The antibody Fv covered a largely acidic face of the HicB-like antitoxin of toxin-antitoxin system domain-containing protein from Methanomicrobiales, a surface formed by a long helix and the strands and loops beside it. The heavy chain lay along the helix and reached a less polar patch near its far end, while the light chain mainly met carboxylates.

Target sequence: MRYTVMIREDEEGGFLASCPDLPGCHSEGDTLEDAISNIKEAILCYLESLKKDNLPIPMPALFETIDIASV

Starting binder: VH: EVQLVESGGGVVQPGGSLRLSCAASGFTFSLGGMHWVRQAPGKGLEWVSVIRAVEGRTYYADSVKGRFSISRDDSKNSLYLQMNSLRTEDTALYYCAKEDYIKAPGSNDYSWVLDVWGQGTTVTVSS VL: QSVLTQPPSASGTPGQRVTISCSGSSSNIGSRGVNWYQQLPGTAPKLLIYSNNNRPSGVPDRFSGSKSGTSASLAISGLQSEDEADYYCAANVRNKRWVFGGGTKLTVL

Folding the sequences together gives this model.
Amino acid sequence: MRYTVMIREDEEGGFLASCPDLPGCHSEGDTLEDAISNIKEAILCYLESLKKDNLPIPMPALFETIDIASV
Amino acid sequence: EVQLVESGGGVVQPGGSLRLSCAASGFTFSLGGMHWVRQAPGKGLEWVSVIRAVEGRTYYADSVKGRFSISRDDSKNSLYLQMNSLRTEDTALYYCAKEDYIKAPGSNDYSWVLDVWGQGTTVTVSS
Amino acid sequence: QSVLTQPPSASGTPGQRVTISCSGSSSNIGSRGVNWYQQLPGTAPKLLIYSNNNRPSGVPDRFSGSKSGTSASLAISGLQSEDEADYYCAANVRNKRWVFGGGTKLTVL
């Protein structure tokens, strides 16, 4: 199963990561590689928490990139 | 029931080495990071180290970096702390603690906690 | 030198309300919130408050927490003699590292 993550640079250095399909699932890291590794761990723990609570596992959404003419 | 039991503490001379163990049960050990936190006699809590579950990344407090090595064996549900080049200021009660990733009621945000701690194992560094 | 600053001591009489402050920064409490731990004499720390103001199961509702900016507060209402303990604030920082306050020794008079 594949989840899409969003990663952005933090203003104070480092990287912030989140998983849009898993509301409230966030992580961070000092480097891009750290942030990717840390959000993967957060996703696994999030899913384990849902299983323990007998809650449904969210299906990954389809993500698309839409080209917007210059405004 | 979640349980963490530390062992391997003792008395060593400065410059010596010691290996601590933490036996874990009652939870999925392979999914969470594990931590060491210490408390010098009469002092507060000091975070020492973490080993992440995924990819086994490790992080250390500056006070121990280069001297301590955290490791885990998921097949044995065990956490370890190898302590080398020990100093008198490393004298403390050493706790292992497990993390959990939990949602607060009424919030969408999940956050990390150190929810279960062992009773600790005592390390004394003296000549 | 604790990254998070707490008063070294606090006191109250049974039935009173006591608060314990914790001062941090934007990189810890400000962006990540605060947890609180109770350490009874001779015991391991026990999680008391998480995510600023939430109680784990088994923690009495006379314990409450709050956060404002980079500062946090633990309040104990209806103070009881068994509340005499050391209290630590804690915050998660980058790469799952933790920082703790220096601790507050609460004395119940």

All structures and outcomes were computed rather than measured. Binder residues carry the prefix H: or L: for the heavy or light chain, target residues carry none, and numbering is sequential along each chain. Each candidate was made from, and compared with, the running best, initially the starting binder.

The first candidate, H:G32Y, was predicted, all told, to bind about as well as the start. The glycine, in CDR-H1, had only grazed E41, whereas the tyrosine rested against C45 on the helix. H:V54 meanwhile lost its packing against E41, so one contact may simply have been traded for another. The glycine was kept.

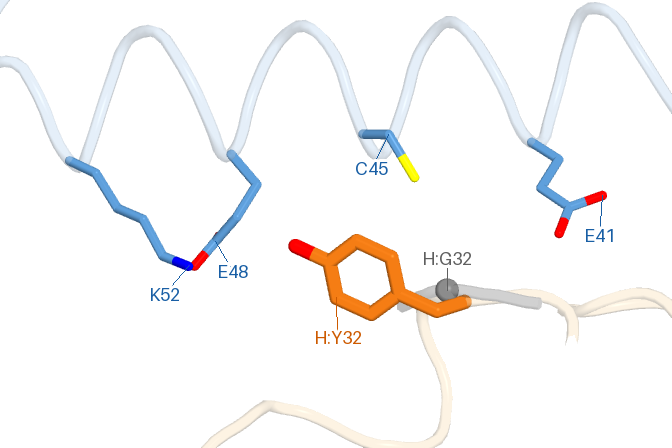
H:G32Y beside E41, C45, E48 and K52, with the old side chain in gray, the new one in orange and target residues in blue. Dashes in these pictures mark polar contacts in a single prediction; the discussion ignores those that don't recur across predictions.

For variant H:R57N, predicted affinity roughly matched the running best. This CDR-H2 arginine had formed a salt bridge with D34 and lain against S37, residues the shorter, neutral asparagine scarcely reached. H:E55 settled against S37 and H:W112 against E41, H:R52 left N38, and L:K96 exchanged its salt bridge with E41 for a hydrogen bond to S27. The pairing with D34 appeared dispensable, but the mutation was not retained.

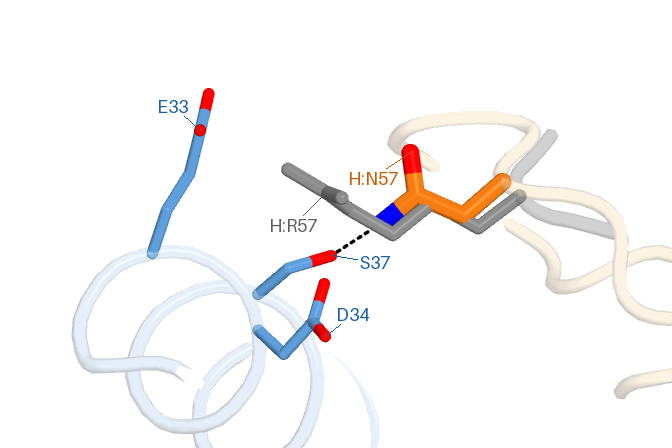
H:R57N with target residues E33, D34 and S37.

Adding H:G32A was expected to leave binding much the same. The alanine made no lasting contact with the target, and its neighbour H:G33 lost a backbone hydrogen bond to E41. New packing of H:V54 against L44 and H:E55 against S37 may have compensated. The starting binder remained the running best.

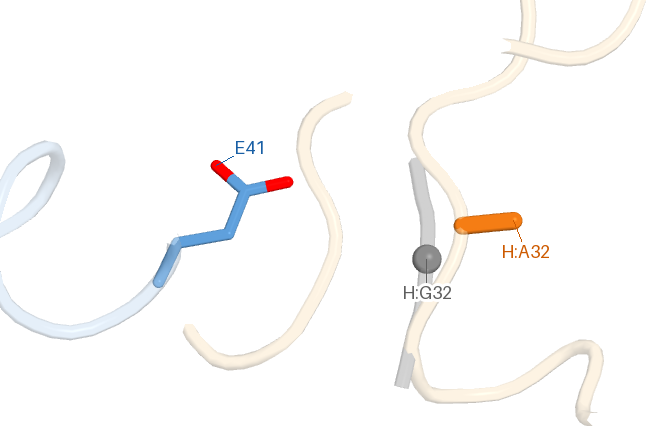
H:G32A with target residue E41.

In silico, H:L31I, H:R52K and L:N95K together left affinity about level. In CDR-H1, isoleucine added C45 to the leucine's contact with E48. In CDR-H2, lysine preserved the arginine's salt bridge with E41 but not its hold on N38. In CDR-L3, lysine replaced hydrogen bonds to E28, D30 and N38 with a salt bridge to D30, and H:Y59 also lost its bond to D34. Gains and losses may have cancelled, and none of the mutations was kept.

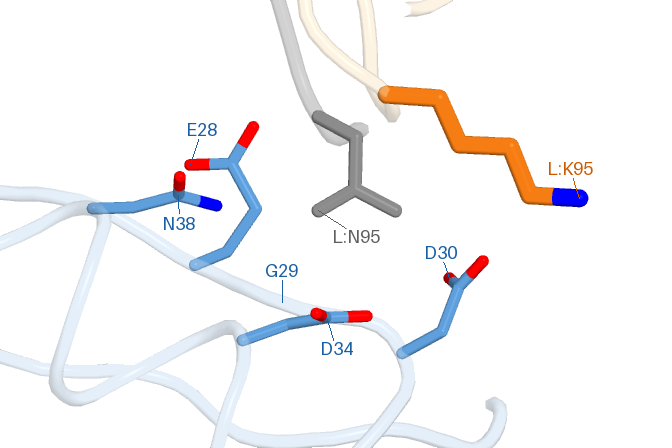
L:N95K with target residues E28, G29, D30, D34 and N38.

All told, the H:R52N variant was predicted to bind more strongly. Asparagine gave up the salt bridge with E41, yet still lay against that residue and hydrogen-bonded to N38. The rest of CDR-H2 gained contacts: H:V54 formed a backbone hydrogen bond to E41, H:E55 paired with K40, and H:Y59 packed against D34. A compact polar side chain probably let the loop sit better on the helix, outweighing the lost charge pair and a lost bond between L:N95 and E28. This candidate became the running best.

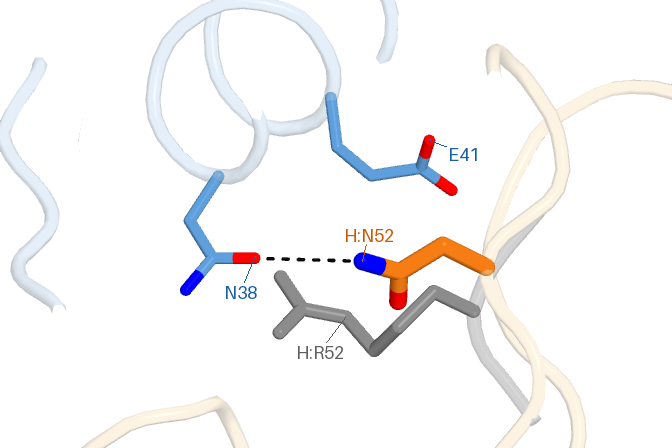
H:R52N with target residues N38 and E41.

For variant L:N95R, computed affinity decreased relative to the running best. The asparagine had nestled among G29, D30 and D34, hydrogen-bonding to D30, D34 and N38. Arginine engaged only D30, through packing and a salt bridge, while L:R97 lost its own bridge to that residue. The new charge thus seemed to displace an existing pairing at the cost of a polar network, and it was rejected.

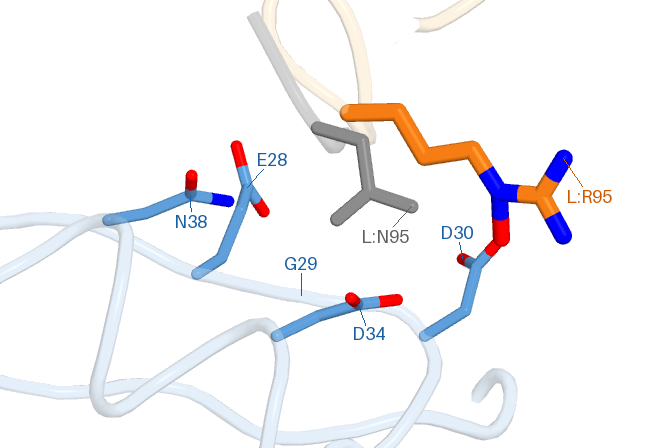
L:N95R with target residues E28, G29, D30, D34 and N38.

Adding L:K96T was expected to make binding weaker. This CDR-L3 lysine had stretched across N38 to form a salt bridge with E41, whereas threonine found no stable partner. The hydrogen bond from H:N52 to N38 also disappeared. Both reach and positive charge were probably useful here, and the lysine stayed.

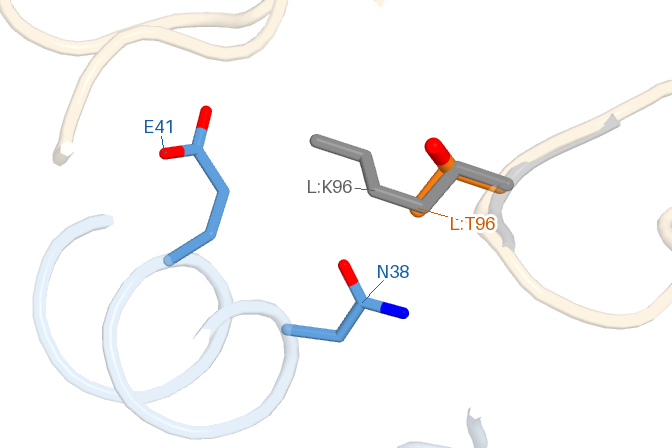
L:K96T with target residues N38 and E41.

In silico, H:N108L did not appreciably alter affinity. Both side chains at this CDR-H3 position merely brushed P23 and G24, so the more hydrophobic leucine apparently had little surface to bury. Elsewhere, L:K96 lost its packing against N38. The mutation was set aside.

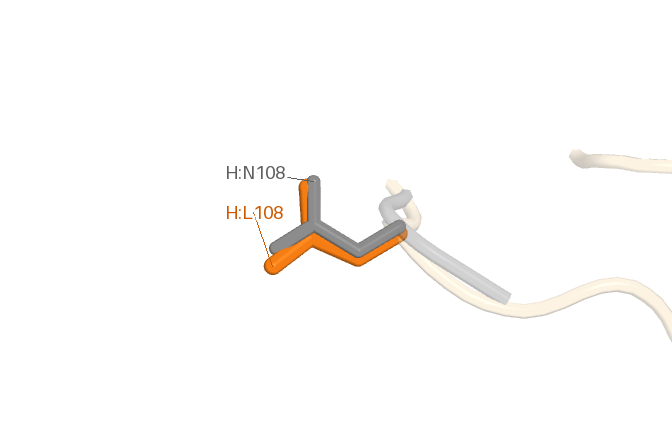
H:N108L, with no target residue near enough to be drawn.

The candidate carrying H:Y59H, L:S27T and L:R32Y was, all told, predicted to bind much like the running best. Histidine lost the tyrosine's hydrogen bond and packing with D34. In CDR-L1, threonine gave up a marginal contact with E12, and tyrosine lay against E28 without the arginine's salt bridge. H:W112 gained a hydrogen bond to the target's S27 but left C45. The contacts did not fully explain why these losses were tolerated, and the set was not carried forward.

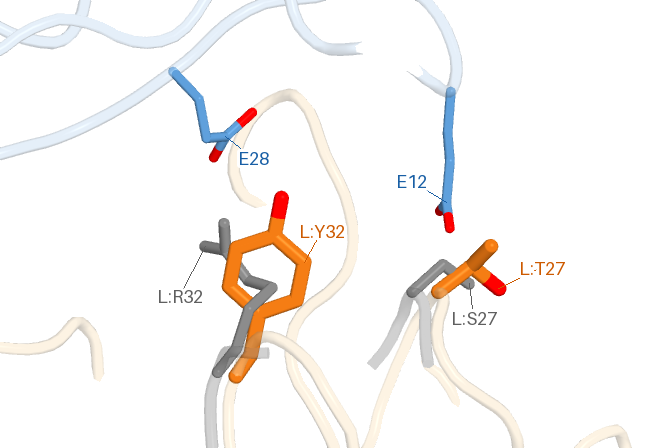
L:R32Y and L:S27T with target residues E12 and E28.

For variant H:Y101L, predicted affinity fell below the running best. This CDR-H3 tyrosine had filled the patch formed by C25, A42, C45 and Y46 while hydrogen-bonding to the backbone of H26. Leucine kept the helix contacts but lost both C25 and H26, and a new backbone bond from H:G32 to E41 did not make up for them. The site appeared to favor a long aromatic side chain with a polar tip over hydrophobicity alone, and the tyrosine was retained.

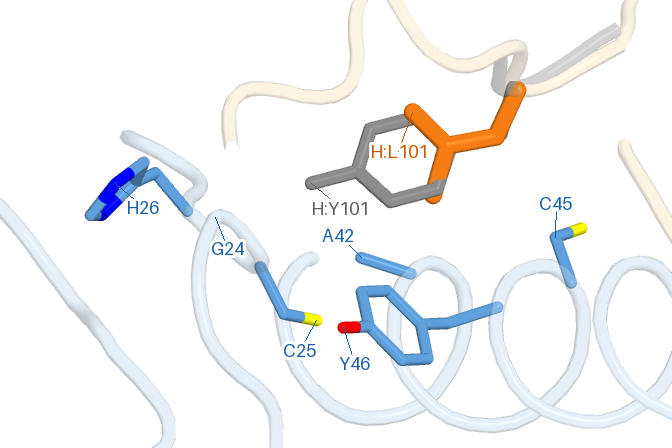
H:Y101L with target residues G24, C25, H26, A42, C45 and Y46.

Adding H:V54L, H:Y59L and H:Y110I was expected to make binding far weaker. H:L54 preserved the valine's contacts and added K40, but H:L59 abandoned D34 and only skimmed D30. In CDR-H3, H:I110 still touched G24 and Y46 but lacked the tyrosine's main-chain hydrogen bond with G24. Bonds from H:G33 to E41 and H:E55 to S37 were also lost. The cumulative loss of hydrogen bonds was a plausible cause, though no single mutation could be blamed. All were discarded.

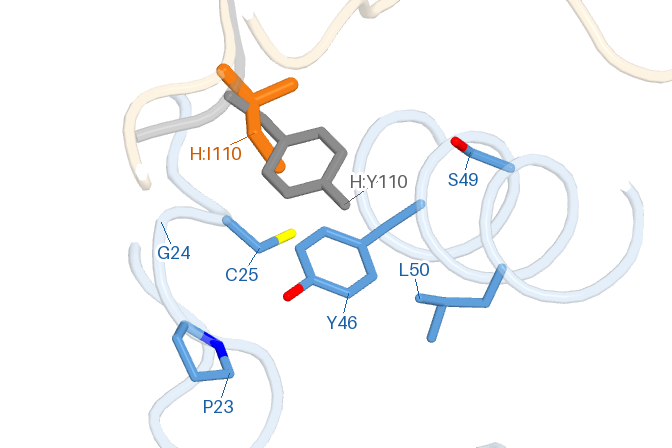
H:Y110I with target residues P23, G24, C25, Y46, S49 and L50.

In silico, H:G33S left affinity essentially unchanged. Serine kept this CDR-H1 position's backbone hydrogen bond to E41 and added one from its hydroxyl. However, H:N52 shifted from N38 and E41 to S37, and H:E55 parted from K40. The new bond may have been offset by these disturbances, and the glycine remained.

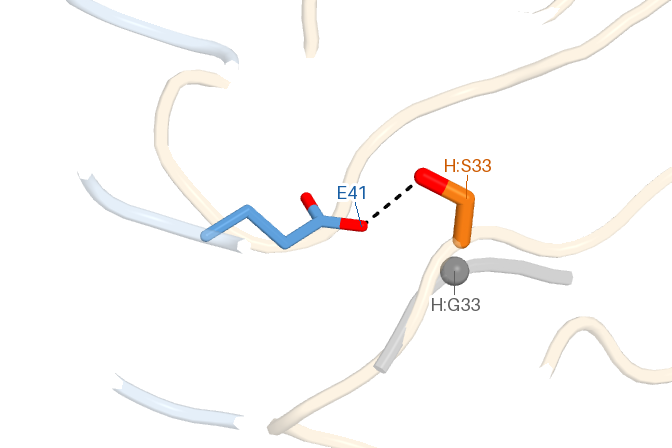
H:G33S with target residue E41.

All told, the H:L31I variant was predicted to bind more strongly. Leucine had packed against E48 alone, whereas isoleucine, which branches closer to the backbone, also met C45. In the light chain, L:R94 gained contact with G29, while L:S26 and L:R97 lost their links to E12 and D30. A closer fit to the helix was the likely benefit. The same mutation had appeared in an earlier neutral combination, where its companions or the different background may have masked it. This candidate became the running best.

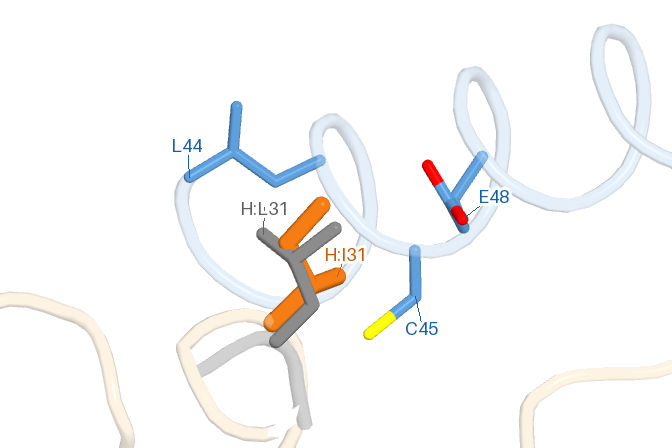
H:L31I with target residues L44, C45 and E48.

For the variant combining H:N52R, H:Y101I and H:D109N, computed affinity dropped far below the running best. The original residues had hydrogen-bonded to N38, the backbone of H26 and H26 itself, respectively. The mutant could not be placed reliably on the target, so its contacts could not be interpreted. Reversing a favorable mutation and again removing the tyrosine were both plausible causes, while the part played by H:D109N remained unknown. The candidate was dropped.

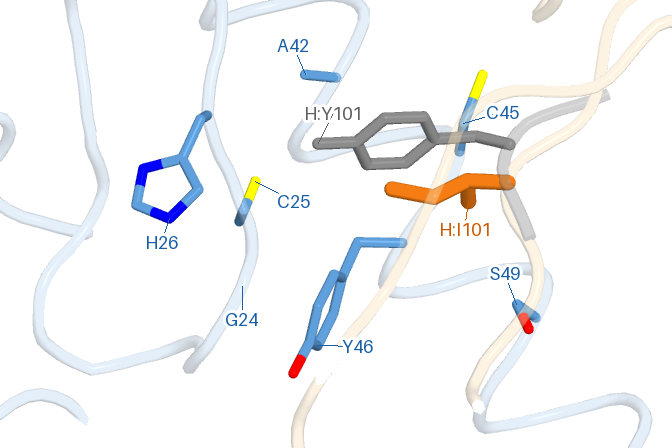
H:Y101I with target residues G24, C25, H26, A42, C45, Y46 and S49.

Adding H:S107T, H:N108G and H:S111Y was expected to make binding tighter. Direct contacts did not explain this: H:T107 and H:Y111, like the serines before them, had no consistent target partner, and H:G108 still only grazed P23 and G24. Elsewhere, H:D109 packed against H26 and L:R97 recovered its salt bridge with D30, while H:V54 left L44. The mutations may have acted through the shape of CDR-H3, but their contributions could not be separated. All three entered the running best.

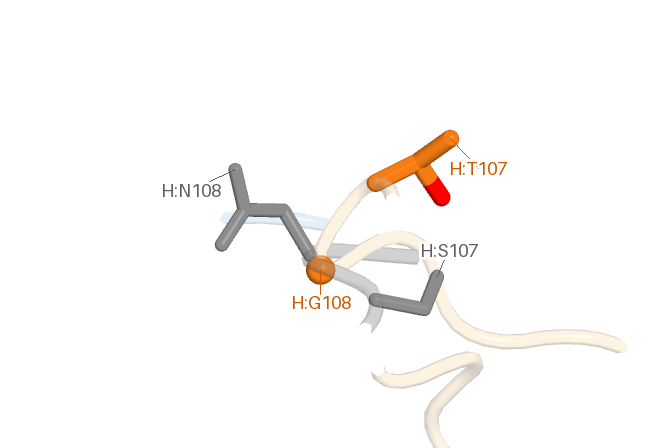
H:N108G and H:S107T, with no target residue near enough to be drawn.

In silico, H:G106D made no appreciable difference to affinity. Neither residue at this CDR-H3 position engaged the target, so the added negative charge presumably lay too far from the acidic surface to matter. It was not adopted.

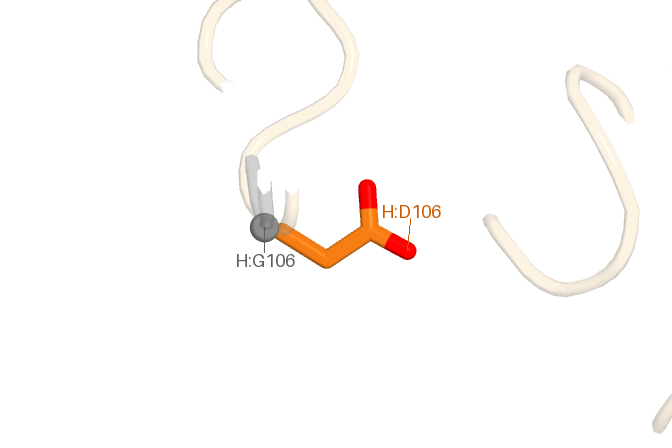
H:G106D, with no target residue near enough to be drawn.

The variant with H:G32Y, L:N95R and L:R97P was, all told, predicted to bind more weakly. Tyrosine again rested on C45, but H:I31 lost that contact, and H:A53 and H:V54 lost their backbone bonds to E41. L:R95 turned toward N38 and E41, abandoning the asparagine's hydrogen bonds, and proline removed a salt bridge with D30. The result agreed with that of L:N95R alone, although the other mutations may have contributed. The running best was unchanged.

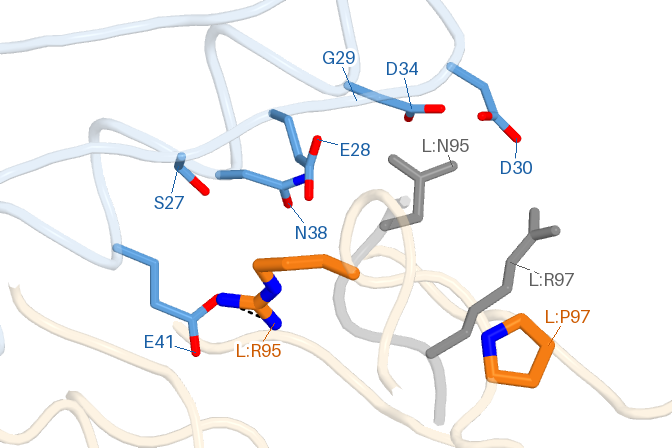
L:N95R and L:R97P with target residues S27, E28, G29, D30, D34, N38 and E41.

The best design overall carried H:L31I, H:R52N, H:S107T, H:N108G and H:S111Y. It was predicted to bind far better than the start, and its interface was modelled with confidence.

Final binder: VH: EVQLVESGGGVVQPGGSLRLSCAASGFTFSIGGMHWVRQAPGKGLEWVSVINAVEGRTYYADSVKGRFSISRDDSKNSLYLQMNSLRTEDTALYYCAKEDYIKAPGTGDYYWVLDVWGQGTTVTVSS VL: QSVLTQPPSASGTPGQRVTISCSGSSSNIGSRGVNWYQQLPGTAPKLLIYSNNNRPSGVPDRFSGSKSGTSASLAISGLQSEDEADYYCAANVRNKRWVFGGGTKLTVL

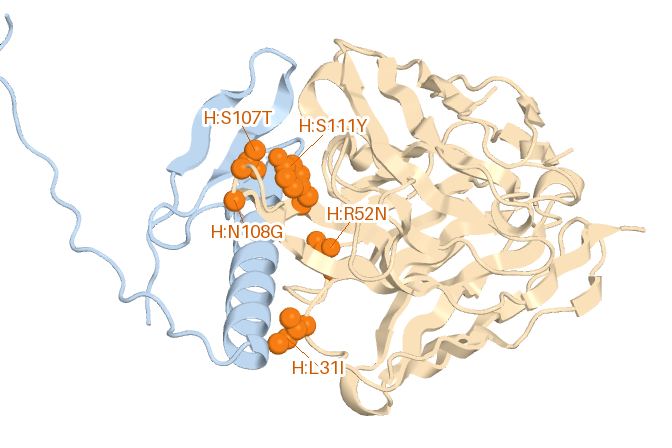
The whole final complex, with the target in pale blue, the binder in pale orange and the side chains that differ from the start as orange spheres.

Taken together, the predictions favored a binder that surrounded E41 with backbone hydrogen bonds from H:G33, H:A53 and H:V54 and reached it with the long, positive side chain of L:K96. Along the helix, they preferred the compact amide of H:N52 to arginine and the β-branched H:I31 to leucine. The less polar patch was best served by aromatics, most clearly H:Y101, accompanied by H:Y110 and the unvaried H:W112. Around D30, the favored arrangement was the hydrogen-bonding L:N95 between the charges of L:R94 and L:R97, and in CDR-H3, H:T107, H:G108 and H:Y111 were favored as a set.

The predictions argued against replacing H:Y101 with an aliphatic residue, shortening and neutralizing L:K96, or removing several hydrogen bonds at once. Single mutations at H:G32, H:G106 and H:N108, which hardly met the target, offered little. Despite the acidity of this surface, extra positive charge was no sure route to higher predicted affinity: at both H:N52 and L:N95, a well-placed asparagine was preferred to arginine.